# Designing a nanobody against TusA

The target is the bacterial sulfurtransferase TusA: MSYSVKKVLDLRGVECPMNIIIAKKELEKLSRGDVVKIIVDFPAAKEDVPRSLQRDGHKILSITDLRDFTEIFVQV

The starting nanobody, numbered sequentially along its chain: QVQLVESGGGLVQAEGSLRLSCLVSGDTIEGNTIGWYRQAPGKQREFVARIVNDILIMYADSVRGRFTISKDNSKKTLYLQMGSLQPEDTAVYYCRLVSNEEYWGQGTQVTVSS

Here is the predicted structure of the unmutated complex.
């Protein structure tokens, strides 16, 4: 299971709400169907970022918790 | 093909200054995350500073107030102005670009003598 990733957003160390603001702004620049990999490390971000993007109409493809960070794949 | 080339390293006395540059070819730095990391002998590579997608500038606590990160999107060049240098800043400094994937430069040596 691999996605053709258009862009990687490494948001480790970025707290709310700035992580959400950056993610939304970057997804606005992309085309419908583009896949973005978002990396977060704060516990709240793994819930808040995908929830906020889903509310904007983006599709959350997967959320994978790793030891020190979480990878979120989203389709615009 | 994406390439990152660091320059500007060297030997400097404590309290001195250096300016590092990182030239990016084969990709854009505008709209991407680009930054500096460093690795001292016998230590793990550590974050120094980065510009997140033209929006946010972040610094490690150990360099805040002494180092300044900046970039020129048209020249595809990232800079690190290092002031008040201390022997603990001795390391190989690496440029990192995150676009469709992660890219690293080869590094430039900074040596701060007392």
């Amino acid at each position: 299971m691999s996605y053709s990733v258009k862009k990687v957003l490494d948001l480790r160390g970025v707290e709310c709400p700035m992580n959400i603001i950056i993610a939304k702004k970057e997804l606005e620049k992309l085309s419908r169907g583009d896949v973005v990999k978002i990396i977060v490390d704060f516990p709240a971000a793994k819930e808040d970022v995908p929830r906020s993007l889903q509310r904007d109409g983006h599709k959350i493809l997967s959320i994978t918790d790793l030891r020190d960070f979480t990878e979120i794949f989203v389709q615009v | 093909q994406v390439q990152l080339v660091e320059s500007g390293g060297g030997l400097v006395q404590a309290e001195g200054s250096l300016r590092l540059s990182c030239l990016v070819s084969g990709d854009t730095i505008e709209g991407n995350t680009i930054g500096w990391y460093r690795q001292a002998p016998g230590k793990q590579r550590e974050f120094v500073a980065r510009i997140v997608n033209d929006i946010l500038i972040m610094y490690a606590d150990s360099v805040r107030g002494r180092f300044t990160i900046s970039k020129d999107n048209s020249k595809k060049t990232l800079y690190l102005q290092m002031g008040s240098l201390q022997p603990e800043d001795t390391a190989v400094y690496y440029c990192r670009l995150v676009s469709n994937e992660e890219y690293w430069g080869q590094g430039t040596q900074v040596t701060v003598s007392s």

All structures and outcomes here are computed predictions, and binding was never measured.

## Candidate 1

Q: Asn32, in the binder's CDR1, only grazes the target's Lys7. What does Asn32Lys do?

A: It scores below the starting design. The lysine makes the same faint contact, and may suffer from bringing a positive charge near Lys7.

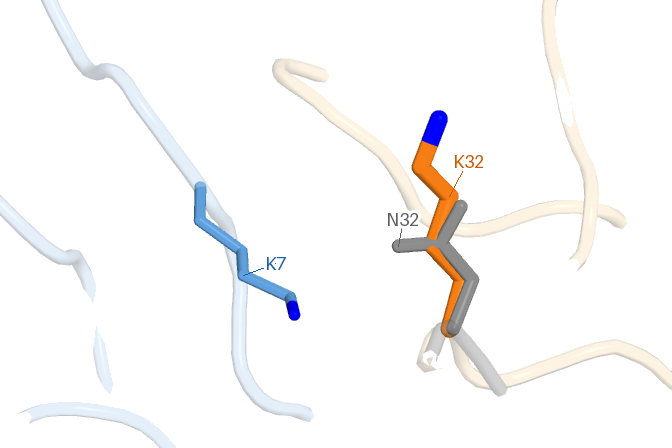
Asn32Lys beside the target's Lys7, with the old side chain gray, the new one orange and target residues blue. The close-ups each come from a single predicted structure, whose polar contacts are dashed; a bond that most other predictions lack is treated as absent in the text.

## Candidate 2

Q: Asn53, in CDR2, rests against the target's helical Glu26 and hydrogen-bonds to it. How does Asn53Trp fare?

A: It ranks far worse. The binder can no longer be placed reliably, perhaps because the large indole ring does not fit.

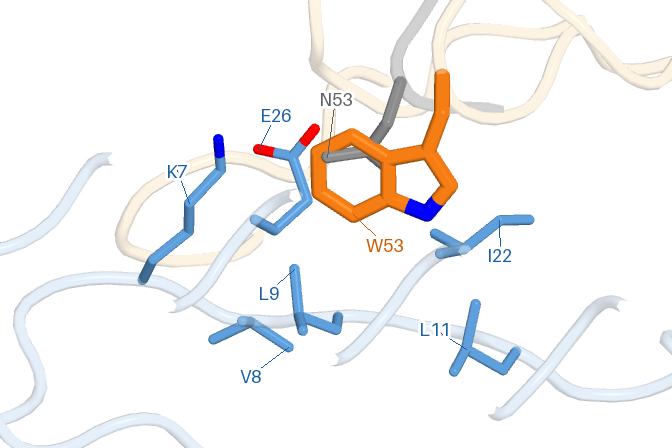
Asn53Trp with the target's Leu9, Ile22, Glu26 and nearby residues.

## Candidate 3

Q: Asn100, in CDR3, brushes the target from Val5 through Val8. What comes of Asn100Val?

A: It underperforms in silico. Valine still skims Val5, Lys6 and Val8, but not Lys7. A polar side chain may suit this loosely contacting position better.

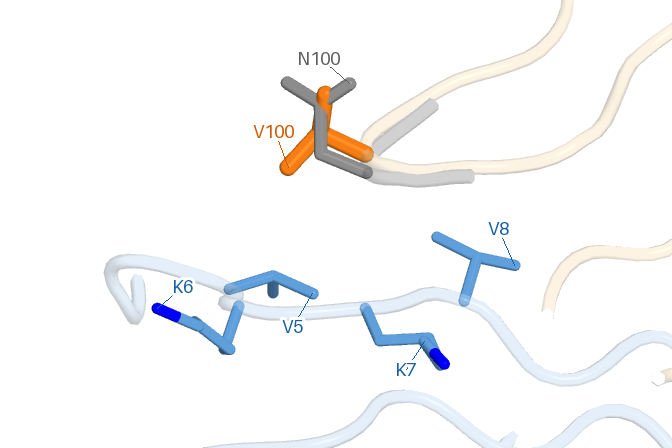
Asn100Val with the target's Val5, Lys6, Lys7 and Val8.

## Candidate 4

Q: Arg96, in CDR3, forms a salt bridge with the target's Asp10 but lies near the target's similarly charged Arg12. What happens with Arg96Glu?

A: The mutation is predicted to be neutral and is not kept. Glu96 has no lasting contact with the target, while the binder's Arg50 settles against Asp10 and its Glu102 approaches that same acid. Losing both an attraction and a repulsion may roughly even out.

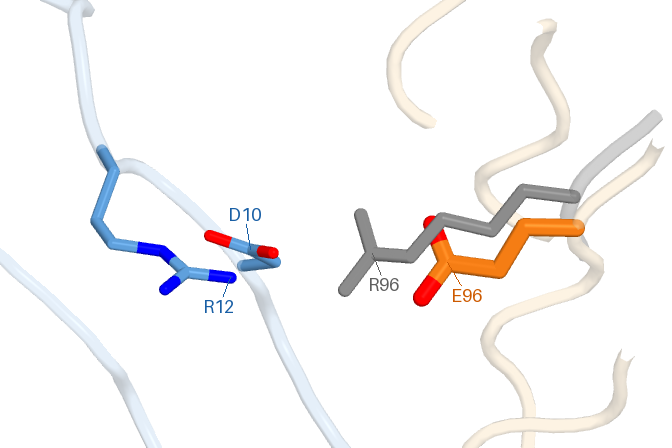
Arg96Glu with the target's Asp10 and Arg12.

## Candidate 5

Q: What if the same arginine, between the target's Asp10 and Arg12, is replaced through Arg96Leu?

A: This candidate is inferior by the score. Leu96 also loses touch with the target, and the binder's Glu102 pairs with Arg12 while sitting close to Asp10. Since glutamate is tolerated, these charged surroundings may simply disfavor a hydrophobic side chain.

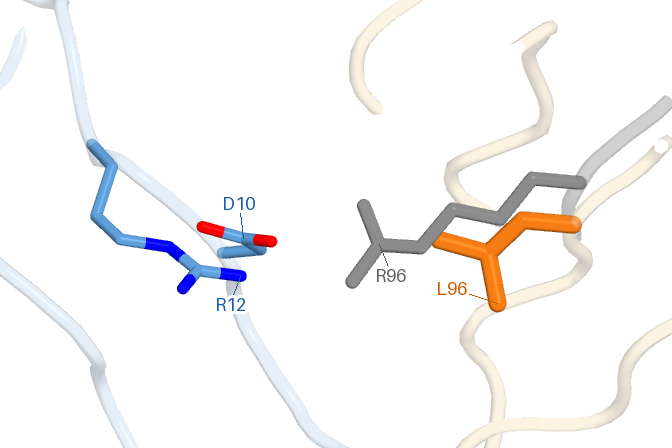
Arg96Leu with the target's Asp10 and Arg12.

## Candidate 6

Q: Ile55, in CDR2, lies against Ile22 and Lys25 on the target's helix. How does Ile55Met compare?

A: It scores above the starting design and becomes the best design so far. Methionine touches the same residues, but its flexible, unbranched chain may fit more closely against Ile22 and the hydrocarbon stem of Lys25.

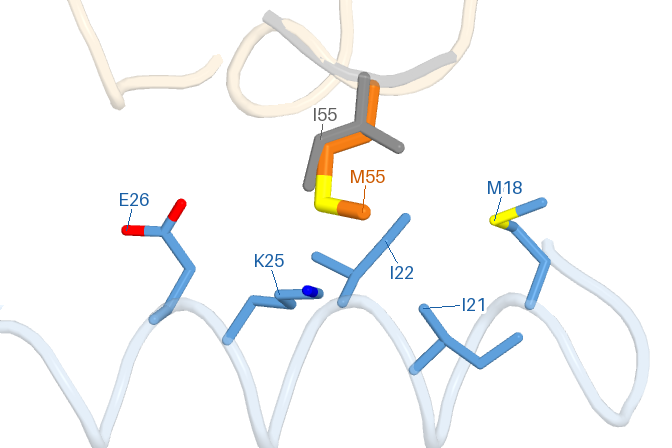
Ile55Met with the target's Ile22, Lys25 and neighboring helix residues.

## Candidate 7

Q: Arg50, in CDR2, makes a salt bridge with the target's Asp10 and a hydrogen bond to the backbone of its Arg12. What is the effect of Arg50Tyr?

A: It is predicted to be strongly deleterious. Both interactions vanish, leaving a glancing contact with Asp10. A rigid, uncharged ring probably cannot stand in for a long, positive hydrogen-bond donor.

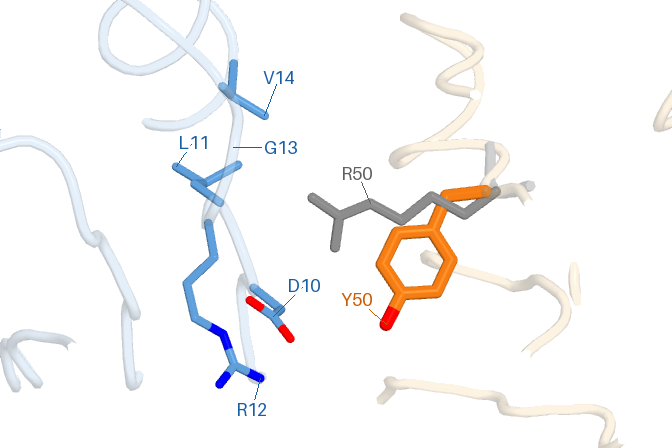
Arg50Tyr with the target's residues Asp10 through Val14.

## Candidate 8

Q: Glu101, in CDR3, makes only marginal contact with the target's Val8. Where does Glu101Arg land?

A: It outperforms the best design so far in silico and is carried forward alongside Ile55Met. Arginine is just as loosely in touch with Val8, so the contacts do not explain the gain.

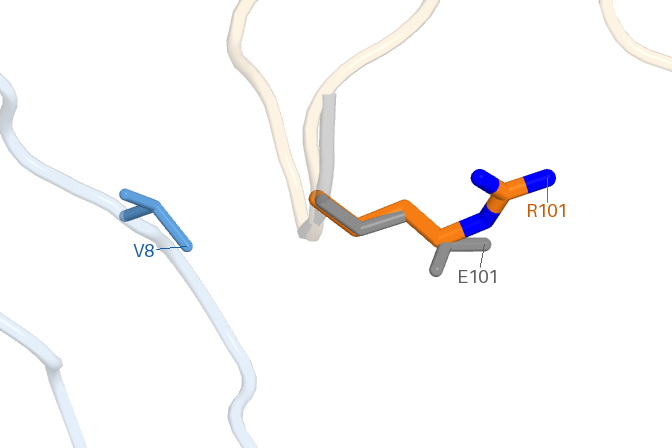
Glu101Arg with the target's Val8.

## Candidate 9

Q: Asn53 still hydrogen-bonds to the target's Glu26. What does Asn53Tyr bring?

A: It scores far below the best design so far. Yet tyrosine contacts Leu9, Leu11, Ile22 and Glu26 and hydrogen-bonds to the backbone of Val8 and Asp10, while the binder's Arg50 gains a bond to Asp10's backbone. The Glu26 hydrogen bond is gone, and fitting the ring may strain the interface. More contacts need not mean a better design.

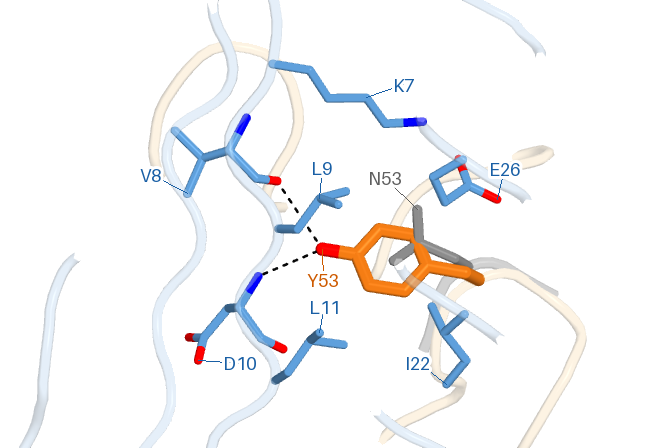
Asn53Tyr with the target's Val8, Leu9, Asp10, Leu11, Ile22 and Glu26.

## Candidate 10

Q: Ser99, in CDR3, shares a backbone-to-backbone hydrogen bond with Val8 on the target's strand. How does Ser99Arg do?

A: It ranks worse than the best design so far. The backbone bond survives, so the contacts offer no clear cause.

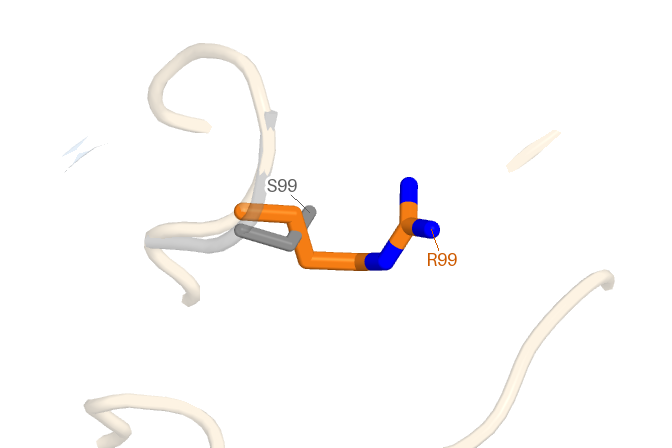
Ser99Arg, with no target residue near enough to be drawn.

## Candidate 11

Q: Gly31, in CDR1, hydrogen-bonds through its backbone to the target's Lys7. What follows from Gly31Leu?

A: The mutation is predicted to be deleterious. Leu31 makes no consistent contact, although the binder's Arg50 picks up Asp10's backbone and its Asn53 meets Ile22. Glycine may permit a loop shape or close approach that leucine cannot.

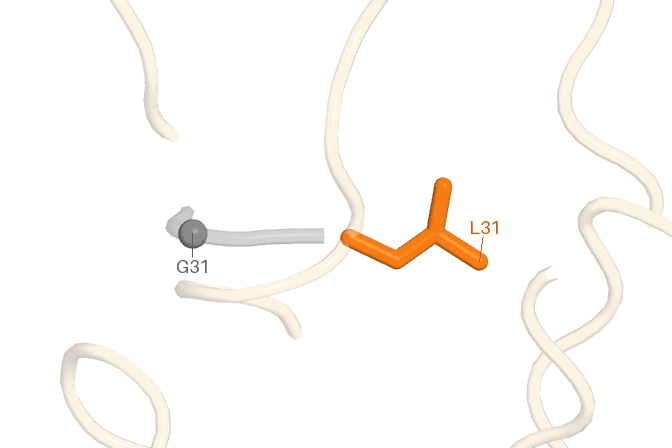
Gly31Leu, with the old binder overlaid on the new pose and no target residue within drawing range.

## Candidate 12

Q: Back at Ser99, whose backbone pairs with the target's Val8, what does Ser99Ile do?

A: It scores level with the best design so far, so serine stays. The backbone bond again persists. It seems to depend little on the side chain, though the arginine result shows that not every residue does equally well here.

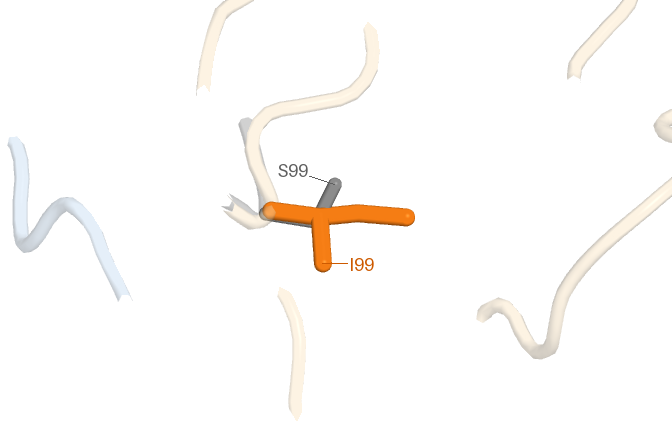
Ser99Ile, with no target residue close enough to show.

## Candidate 13

Q: Asn53 offers the target's Glu26 a polar amide. How does the hydrophobic swap Asn53Ile compare?

A: It underperforms in silico. Isoleucine touches Leu9 and Glu26, but its side chain cannot hydrogen-bond. A branched, nonpolar group is probably a poor neighbor for the carboxylate.

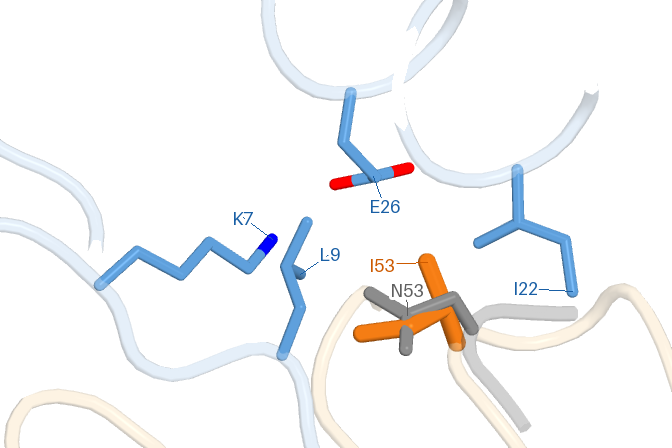
Asn53Ile with the target's Lys7, Leu9, Ile22 and Glu26.

## Candidate 14

Q: Met58, in CDR2, covers Gly13 and Val14 in a target loop. What is the result of Met58Phe?

A: It is far inferior by the score. Phenylalanine touches the same pair, while the binder's Asn53 gains contact with Ile22, and its Leu56 with Met18 and Ile22. These shifts suggest that the stiff ring nudges CDR2 into a less favorable position.

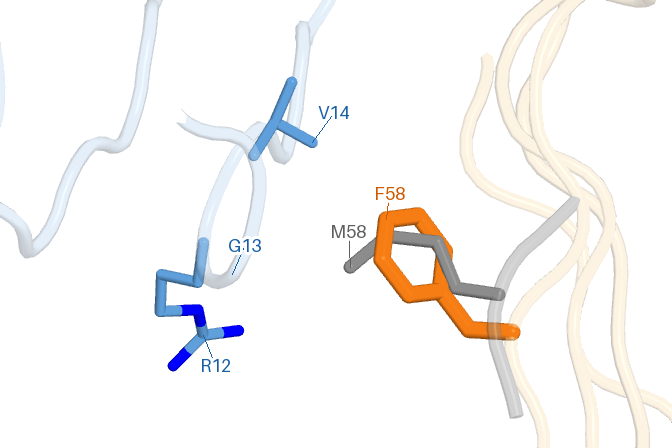
Met58Phe with the target's Arg12, Gly13 and Val14.

## Candidate 15

Q: Asn53 is an uncharged partner for the target's acidic Glu26. What happens with Asn53Arg?

A: It ranks far worse, and no dependable binding pose emerges. Although the charges are complementary, arginine may be too large for this spot, like tryptophan and tyrosine.

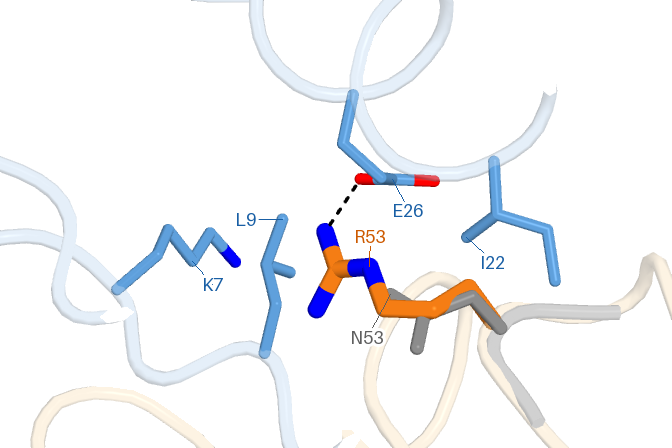
Asn53Arg with the target's Lys7, Leu9, Ile22 and Glu26.

## Candidate 16

Q: How does Asn53Ser, which shortens the side chain bonded to the target's Glu26, turn out?

A: It is predicted to be neutral, and asparagine remains. Serine still sits against Glu26 but lacks the hydrogen bond. Being small and polar therefore seems to matter more than that particular bond.

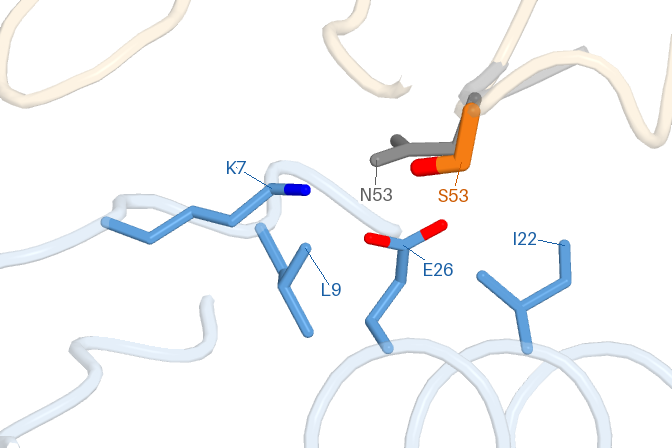
Asn53Ser with the target's Lys7, Leu9, Ile22 and Glu26.

## Candidate 17

Q: Val98, in CDR3, nestles against the target's Val8. What does the extra carbon of Val98Ile do?

A: The candidate scores below the best design so far. Isoleucine keeps Val8 and also reaches Asp10, where it may crowd a charged group that prefers polar company.

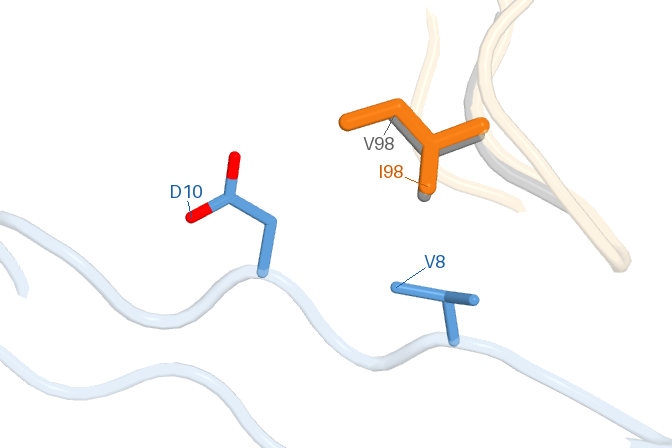
Val98Ile with the target's Val8 and Asp10.

## Candidate 18

Q: In the best design so far, Arg50 hydrogen-bonds to the backbone of the target's Arg12 but no longer shows its Asp10 salt bridge. How does Arg50Lys fare?

A: It ranks about the same and is not adopted. Lysine preserves the bond to Arg12, and the binder's Asn53 gains contact with Ile22. Either flexible, positive donor appears to serve where tyrosine does not.

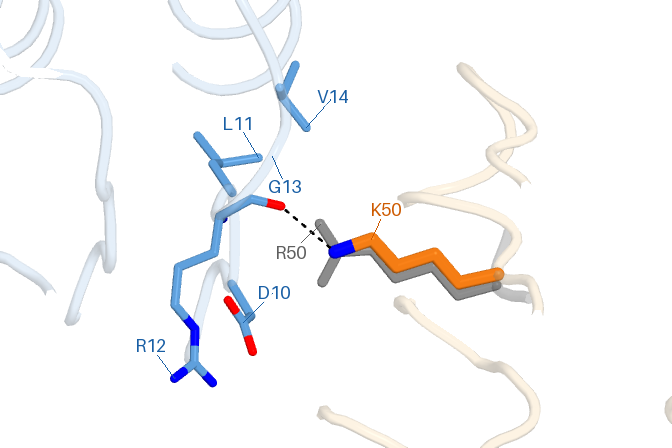
Arg50Lys with the target's residues Asp10 through Val14.

## What TusA wants from a binder

The best design overall carries Ile55Met/Glu101Arg and scores far above the start, with moderate confidence in its predicted interface.

Its sequence is: QVQLVESGGGLVQAEGSLRLSCLVSGDTIEGNTIGWYRQAPGKQREFVARIVNDMLIMYADSVRGRFTISKDNSKKTLYLQMGSLQPEDTAVYYCRLVSNREYWGQGTQVTVSS

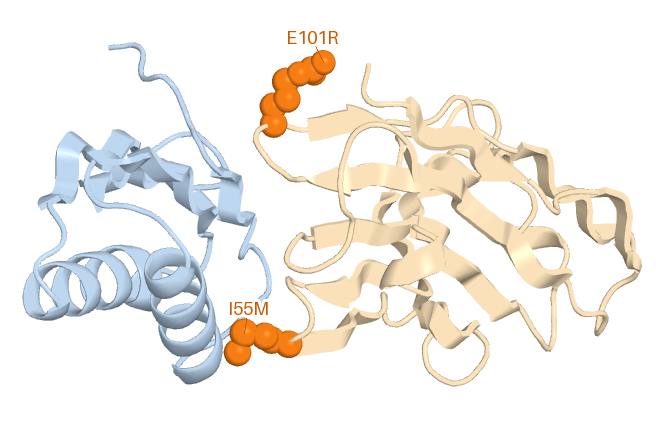
The final complex, with TusA pale blue, the nanobody pale orange and the Ile55Met/Glu101Arg side chains as orange spheres.

Along the target's strand, the predictions favor keeping the binder's Gly31 for its backbone bond to Lys7, a compact Val98 against Val8, and the backbone pairing of position 99 with Val8, using serine or isoleucine. At the edge, they prefer arginine to glutamate at binder position 101, for reasons the contacts leave open.

Around the target's Asp10 and Arg12, they favor arginine or lysine at binder position 50 and a charged residue at 96, where the salt bridge itself appears dispensable. Flexible methionines suit position 58, over the target's Gly13 and Val14, and position 55, against its Ile22 and Lys25. The binder's Leu56 also touches Val14 but is untested. Facing the target's Glu26, position 53 does best with a small polar side chain.

The predictions argue most strongly against large residues at binder position 53 and aromatic rings at 50 and 58. They also disfavor leucine at 31 or 96, isoleucine at 53 or 98, valine at 100, lysine at 32 and arginine at 99.